Nanobody design against a DUF7344 domain-containing protein from Natrarchaeobaculum sulfurireducens

Target sequence: MESDSMTEHPIVDEDGLVRATCDLESLFRLLANDRRRQVAATLEAMADDCIDLEETLTAVATANGDSKADRDDWRVEFHHVHLPLFEDVGLMEYDEHTGTVRWYHCDVLTDVLSAVDADRSAVVR

Starting nanobody, numbered sequentially along the chain: EVQLVESGGGLVQAGGSLRLSCAASGSIFSTLVSGWYRQAPGKQRVVVASIFGGSRKGYSNSVKGRFTISRDNAKNTVYLQMNSLKPEDTAVYYCWLLRNNDFLYWGQGTQVTVSS

All structures and binding effects described here are computed, not measured.

Mutant 1. With leucine in place of Phe52, threonine in place of Ser55 and serine in place of Leu104, the nanobody is expected to be a stronger binder. In CDR2, Leu52 keeps the phenylalanine's contacts with target Met46, Glu55 and Ala59 and adds target Thr56, while Thr55 has no steady partner. In CDR3, Ser104 hydrogen-bonds to target Asp117 through backbone and side chain, where leucine made no lasting contact. The pose also shifts, so credit is hard to assign. This mutant becomes the baseline.

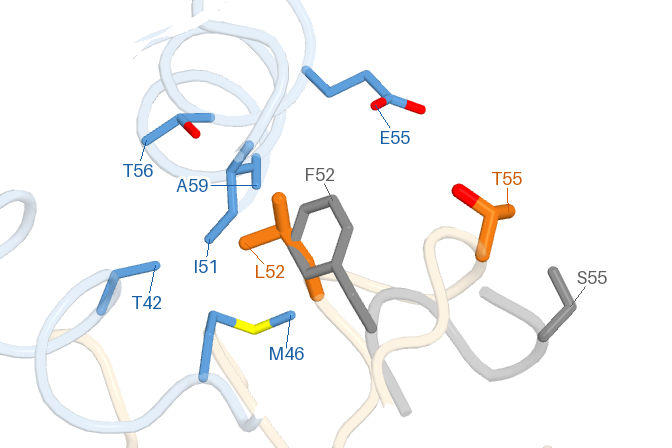
Leucine in place of Phe52 and threonine in place of Ser55 near target Met46, Glu55 and Ala59, with old side chains gray, new ones orange and target residues blue. Dashes in these pictures mark polar contacts in a single prediction; the text follows the consensus of the predictions, so the two can differ.

Mutant 2. Methionine in place of Thr31, tryptophan in place of Val33, asparagine in place of Ser50 and tryptophan in place of Asp102 are predicted to impair binding severely. The mutant has no reliable placement. In the baseline, Val33 and Ser50 both lie against target Met46, and Asp102 forms a salt bridge with target Arg37. Larger side chains may not fit these sites.

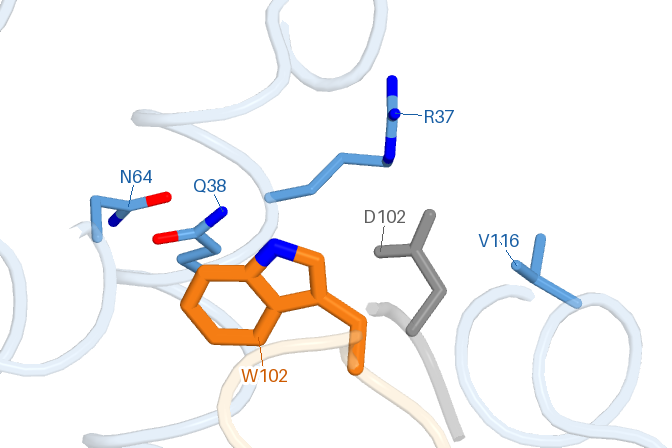
Tryptophan in place of Asp102, overlaid on the baseline pose near target Arg37, Gln38 and Val116.

Mutant 3. For histidine in place of Tyr59, isoleucine in place of Phe103 and asparagine in place of Ser104, the predicted effect is negative. Ile103 gives up the ring's packing against target Asp117 and Arg120, and Asn104 loses the hydrogen bonds to Asp117. His59 stays peripheral, so the CDR3 losses are the likelier cause.

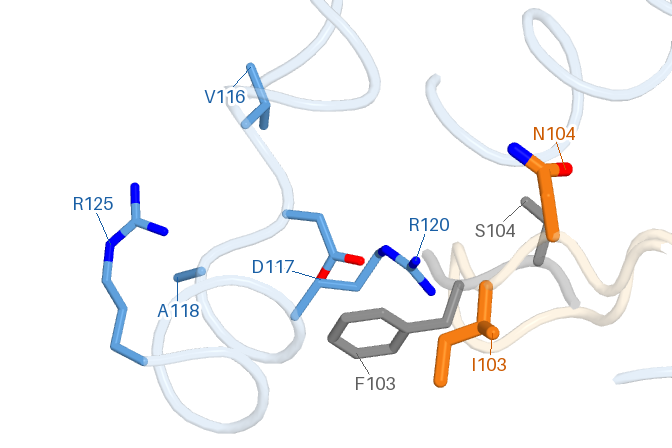
Isoleucine in place of Phe103 and asparagine in place of Ser104 near target Asp117 and Arg120.

Mutant 4. Glycine in place of Leu52 and valine in place of Leu98 are predicted to weaken binding sharply. No dependable pose emerges. Baseline Leu52 spans target Met46, Glu55, Thr56 and Ala59, and Leu98 in CDR3 covers target Ala41. Shrinking both probably removes nonpolar surface that seats the nanobody on these helices.

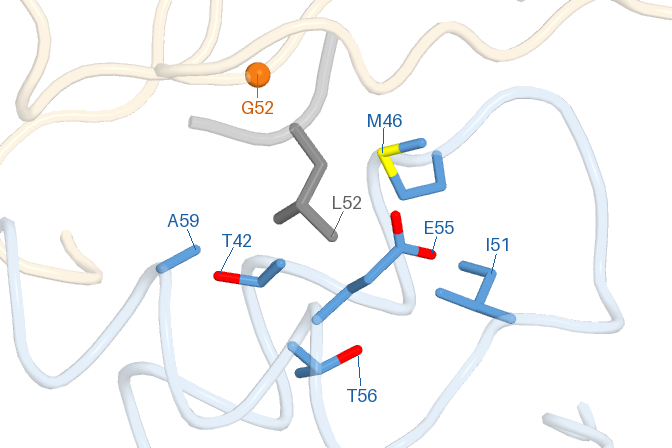
Glycine in place of Leu52, overlaid on the baseline pose near target Met46, Thr56 and Ala59.

Mutant 5. Threonine in place of Arg56 and arginine in place of Phe103 are predicted to improve binding. Binder Thr56 gives up the arginine's salt bridges with target Asp48 and Glu55, but neighboring Thr55 now hydrogen-bonds to Glu55. Arg103 trades aromatic packing for a salt bridge with target Asp119, and a positive charge plausibly suits that acidic loop. Both substitutions enter the baseline.

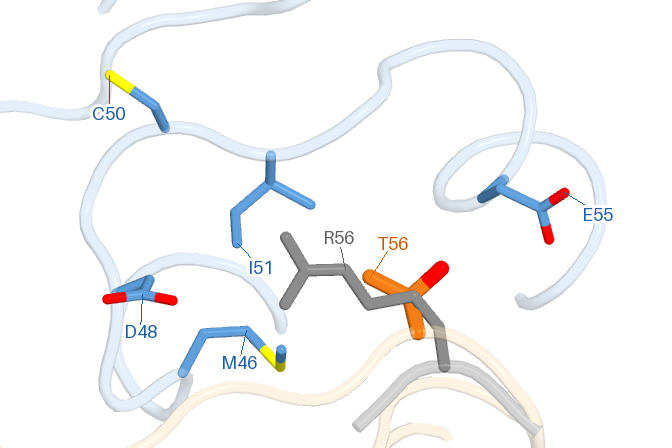
Threonine in place of Arg56 near target Asp48, Ile51 and Glu55.

Mutant 6. The predicted effect of threonine in place of Ser30, alanine in place of Thr31, arginine in place of Lys57 and leucine in place of Asp102 is positive. Asp102 paired with target Arg37 but also sat near the like-charged target Asp34. Leucine avoids that repulsion and packs against target Arg37, Gln38 and Val116. The other substituted residues make little or no contact, which points to Leu102 without isolating it. Elsewhere, binder Phe29 gains contact with target Thr62, and Leu52 with target Thr42. All four substitutions carry forward.

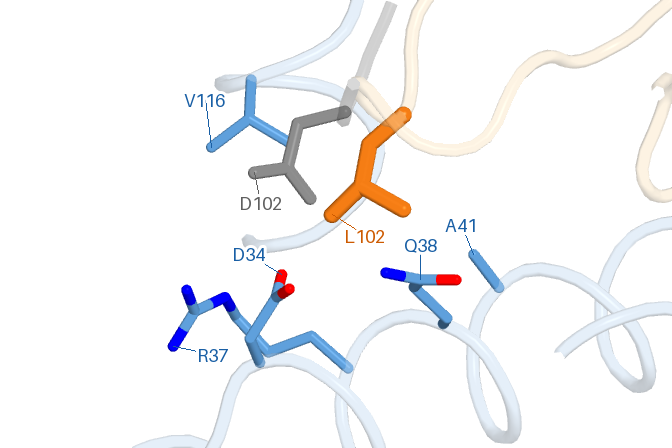
Leucine in place of Asp102 near target Asp34, Arg37, Gln38 and Val116.

Mutant 7. Leucine in place of Thr30, histidine in place of Thr55 and lysine in place of Ser104 leave predicted binding about the same. Leu30 rests on target Thr62, and His55 still hydrogen-bonds to target Glu55. Lys104 retains the backbone bond to target Asp117 but not the side-chain bond, which therefore seems dispensable in this setting. The baseline stands.

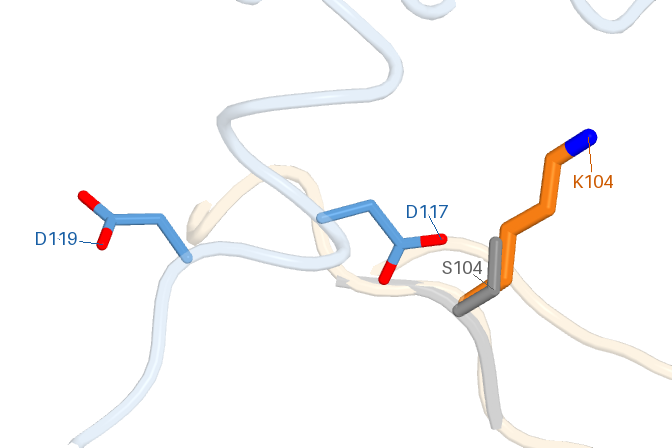
Lysine in place of Ser104 near target Asp117 and Asp119.

Mutant 8. With serine in place of Gly58, valine in place of Leu102 and glutamate in place of Ser104, the design is expected to be a much weaker binder. Ser58 moves against target Ala47 and Asp48, and the shorter Val102 touches target Ala41 instead of Val116. Glu104 loses the hydrogen bonds to target Asp117, plausibly through charge repulsion. CDR2 also loses its bond from Thr55 to target Glu55.

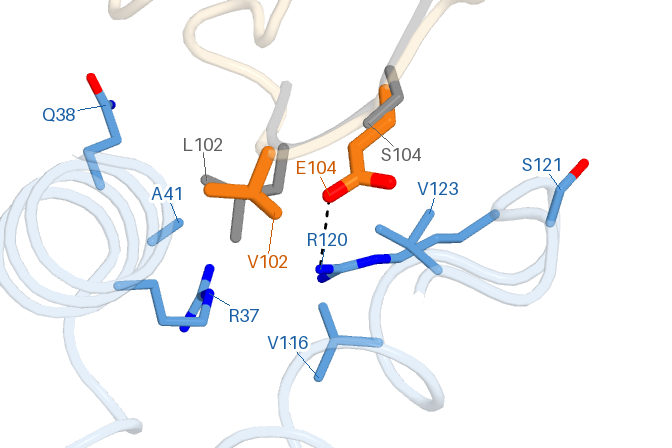
Valine in place of Leu102 and glutamate in place of Ser104 near target Arg37, Val116 and Arg120.

Mutant 9. Glutamine in place of Val33, tryptophan in place of Ser50, tyrosine in place of Ile51 and asparagine in place of Tyr59 are predicted to weaken binding. Gln33 in CDR1 gains a hydrogen bond to the backbone of target Thr42, but Trp50 loses the serine's bond to the backbone of target Ala47. Leu52 also leaves target Thr42 and Ala59, suggesting that the added bulk displaces CDR2. Tyr51 and Asn59 find no steady partners.

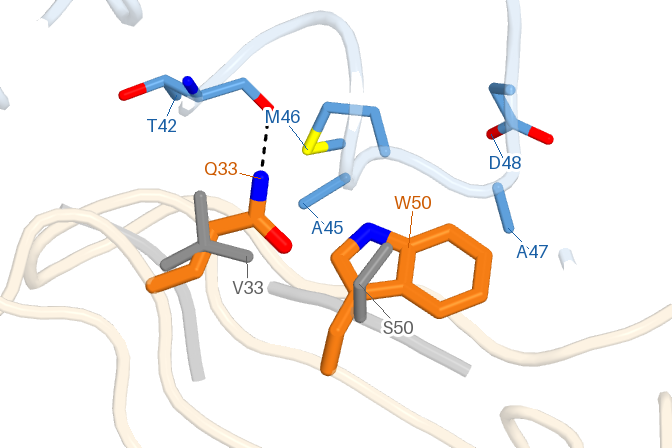
Glutamine in place of Val33 and tryptophan in place of Ser50 near target Thr42, Met46 and Ala47.

Mutant 10. The predicted effect is negative for phenylalanine in place of Ser50, histidine in place of Thr55, tyrosine in place of Trp96 and tyrosine in place of Ser104. Phe50 has no hydroxyl to offer the backbone of target Ala47, and His55 here misses target Glu55. Tyr96 hydrogen-bonds to the backbone of target Ala45, and Tyr104 packs on that residue while keeping the backbone bond to target Asp117. The pose shifts, and these gains apparently do not offset the CDR2 losses.

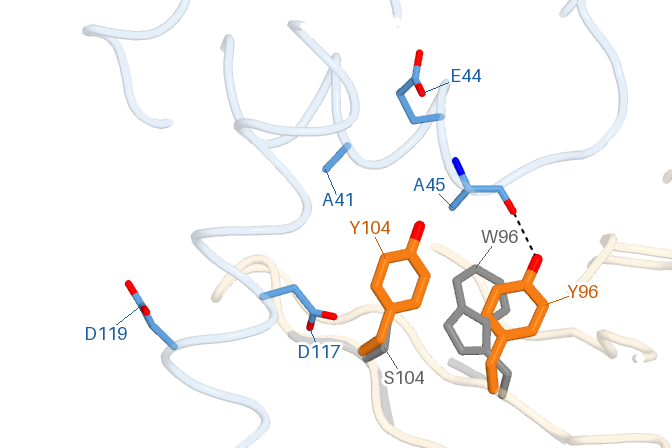
Tyrosine in place of both Ser104 and Trp96 near target Ala45 and Asp117.

Mutant 11. Tyrosine in place of Leu32, alanine in place of Gly58 and aspartate in place of Asn100 are predicted to impair binding greatly. Tyr32 hydrogen-bonds to target Gln38 but abandons the leucine's nonpolar contact with target Val60. Asp100 loses the bonds to target Asn64 and the Ala63 backbone, probably because a carboxylate cannot donate hydrogen bonds as an amide does. Ala58 presses on target Ala47 and Asp48, which glycine only grazed.

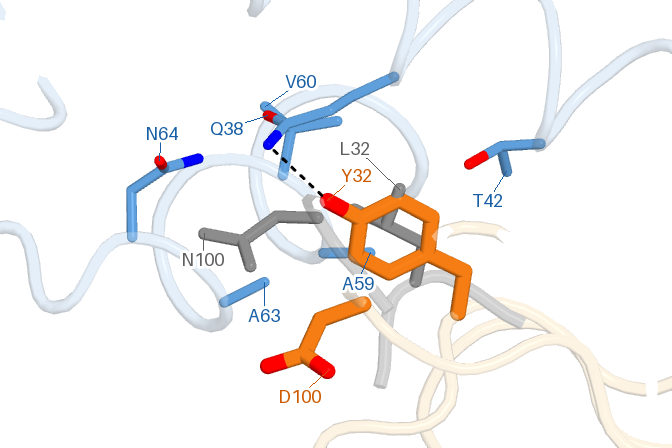
Tyrosine in place of Leu32 and aspartate in place of Asn100 near target Gln38, Val60 and Asn64.

Mutant 12. A design with glutamine in place of Leu32, histidine in place of Thr56, threonine in place of Asn100 and tryptophan in place of Arg103 is expected to be a weaker binder. Gln32 hydrogen-bonds to target Thr42 but leaves target Val60, and His56 bonds to target Asp48 instead of Glu55. Thr100 retains only packing on target Ala63, while Trp103 settles on target Ala118. The new contacts seem poor replacements for the old.

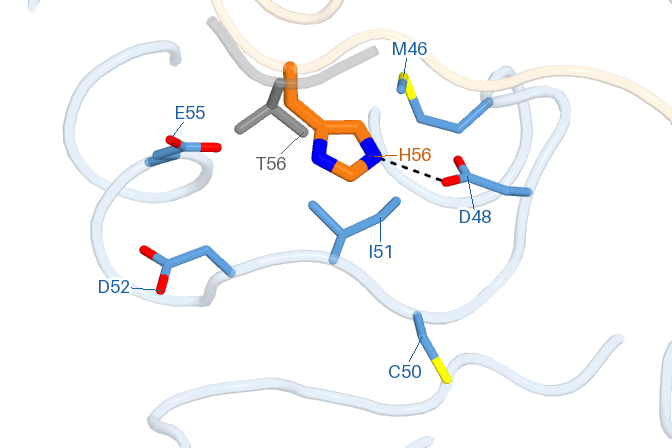
Histidine in place of Thr56 near target Asp48, Ile51 and Glu55.

Mutant 13. Lysine in place of Phe29, serine in place of Thr30 and glutamate in place of Leu32, all in CDR1, are predicted to impair binding. Lys29 only brushes target Thr62, where the ring packed, and Ser30 stays marginal. Glu32 still reaches target Val60 but puts a charge against largely nonpolar surface, a likely cost. Binder Thr56 also loses its hydrogen bonds to target Glu55.

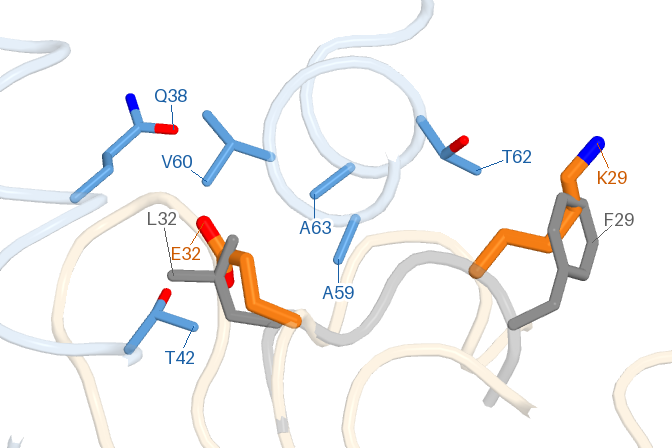
Glutamate in place of Leu32 and lysine in place of Phe29 near target Val60, Thr62 and Ala63.

Mutant 14. For glycine in place of Thr56, threonine in place of Leu102 and phenylalanine in place of Ser104, the predicted effect is negative. Gly56 loses the packing on target Ile51 and the bonds to target Glu55. Phe104 exchanges its hold on target Asp117 for contact with target Ala45. Thr102 picks up a hydrogen bond to Asp117 but, like valine, falls short of target Val116.

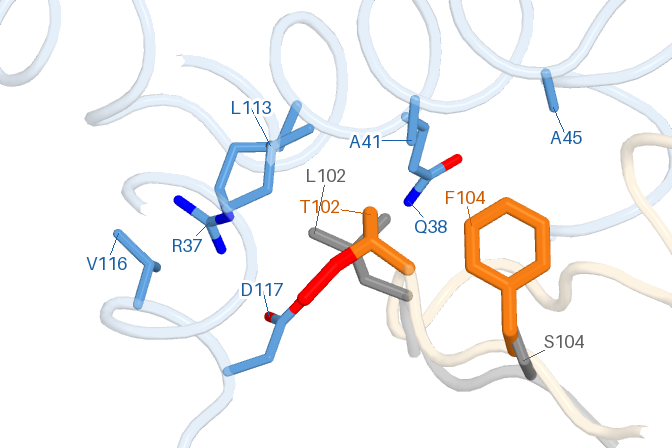
Threonine in place of Leu102 and phenylalanine in place of Ser104 near target Ala45, Val116 and Asp117.

Mutant 15. Predicted binding is essentially unchanged with histidine in place of Thr55, serine in place of Thr56 and isoleucine in place of Leu102. His55 has only slight contact with target Glu55, but Ser56 preserves the threonine's hydrogen bonds to it. Ile102 keeps target Arg37, Gln38 and Val116 and adds Ala41. Conserving the hydroxyl and the aliphatic reach seems sufficient, and the baseline is retained.

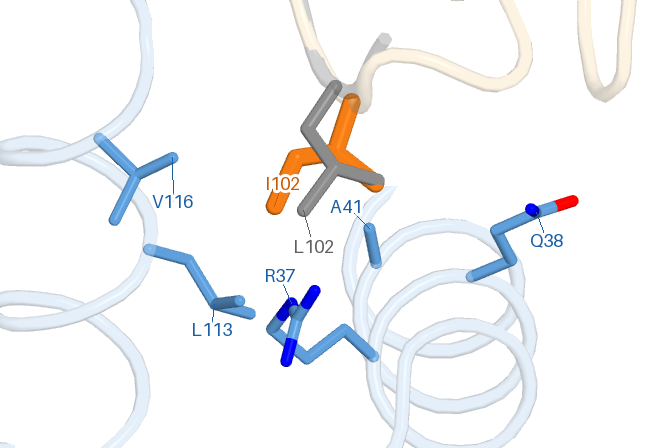
Isoleucine in place of Leu102 near target Arg37, Ala41 and Val116.

Mutant 16. Valine in place of Leu52 and phenylalanine in place of Asn100 are predicted to weaken binding. Val52 touches only target Met46, whereas the longer leucine also reaches target Thr42, Glu55, Thr56 and Ala59. Phe100 cannot reproduce the amide's hydrogen bonds and merely skims target Ala63 and Asn64. Either loss could explain the decline.

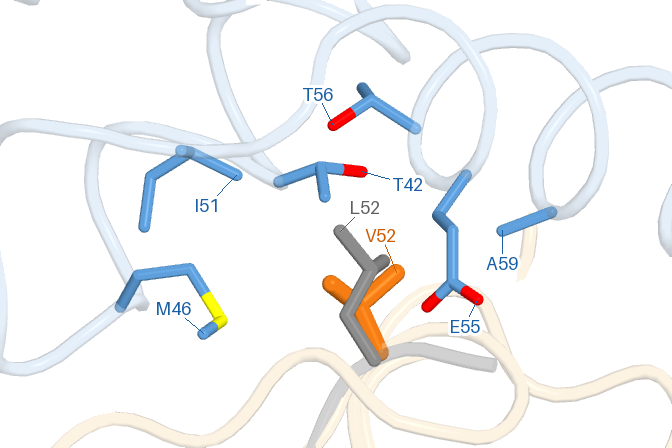
Valine in place of Leu52 near target Thr42, Met46 and Ala59.

Mutant 17. With glutamine in place of Leu32, isoleucine in place of Ser50, isoleucine in place of Leu98 and tryptophan in place of Leu102, the design is expected to be a far weaker binder. Its placement is too uncertain to read contacts. Ile50 lacks the hydroxyl that bonds to target Ala47, and Trp102 may crowd the site by target Val116, but no single cause can be assigned.

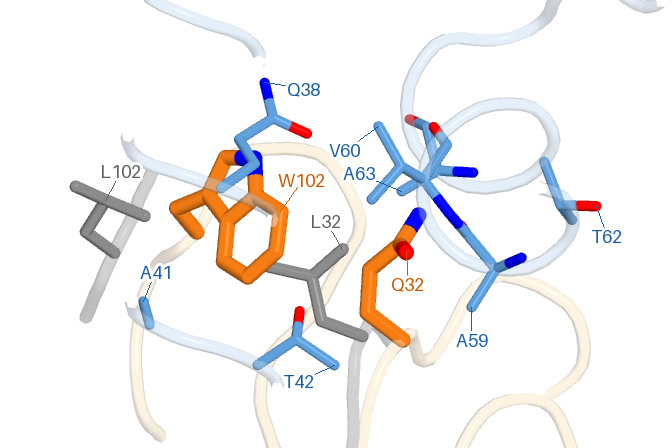
Tryptophan in place of Leu102 and glutamine in place of Leu32, overlaid on the baseline pose near target Gln38, Ala41 and Val60.

Mutant 18. Phenylalanine in place of Leu32, isoleucine in place of Leu52, lysine in place of Gly53 and isoleucine in place of Thr55 have a strongly negative predicted effect. No trustworthy pose results. Both leucines pack against the target's helices in the baseline, so shape may matter there as well as hydrophobicity. Lys53 also adds bulk to CDR2, and Ile55 removes a hydroxyl that bonds to target Glu55.

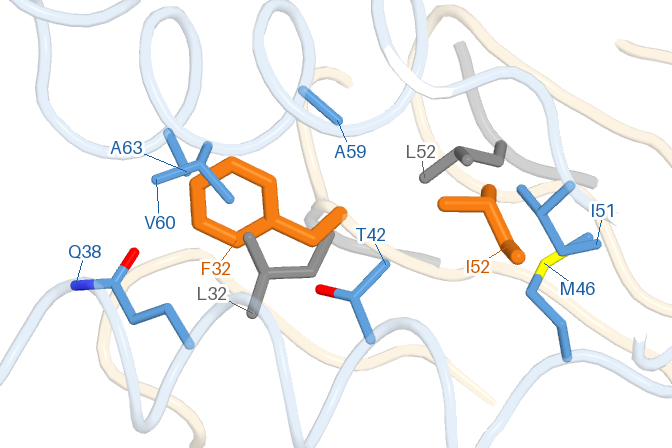
Isoleucine in place of Leu52 and phenylalanine in place of Leu32, overlaid on the baseline pose near target Met46, Ala59 and Val60.

The best design overall is mutant 6, which also carries the substitutions of mutants 1 and 5. It has a confidently modelled interface and is expected to be a much stronger binder than the starting nanobody.

Final sequence: EVQLVESGGGLVQAGGSLRLSCAASGSIFTALVSGWYRQAPGKQRVVVASILGGTTRGYSNSVKGRFTISRDNAKNTVYLQMNSLKPEDTAVYYCWLLRNNLRSYWGQGTQVTVSS

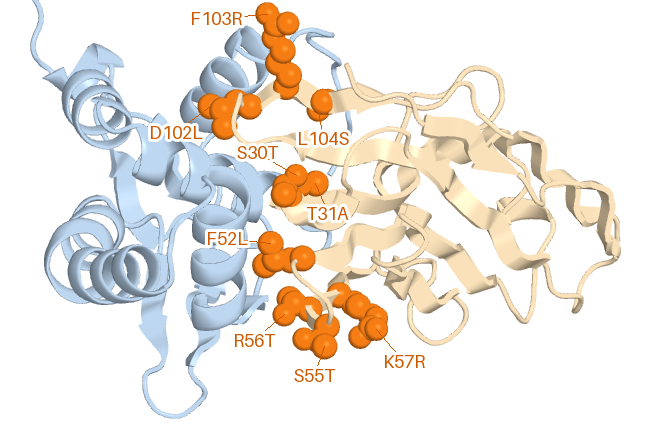
The whole final complex, with the target pale blue, the binder pale orange and side chains that differ from the start as orange spheres.

The predictions favor medium-sized aliphatic side chains against this target's helices: binder Leu32 on Gln38 and Val60, Val33 on Thr42, Ala45 and Met46, Leu52 between Met46 and Ala59, Leu98 on Ala41, and leucine or isoleucine at 102 reaching Val116. Binder Phe29 and Trp96 add aromatic packing on Thr62 and Ala45, while the framework meets the target's tail at Val123 and Val124.

Around this core, the predictions favor small polar residues: binder Ser50 for the target's Ala47 backbone, threonine or serine at 56 for Glu55, Asn100 for Ala63 and Asn64, and Ser104 for Asp117. Histidine at 55 and lysine at 104 appear tolerated.

Since every mutant combines substitutions, the warnings for individual binder positions are inferences. The predictions argue against bulk at 33 and 50, any side chain at 58, shortening residue 52 or 102, tryptophan at 102, polar or aromatic residues at 32, losing the amide at 100, and an acid at 104 beside the target's aspartates.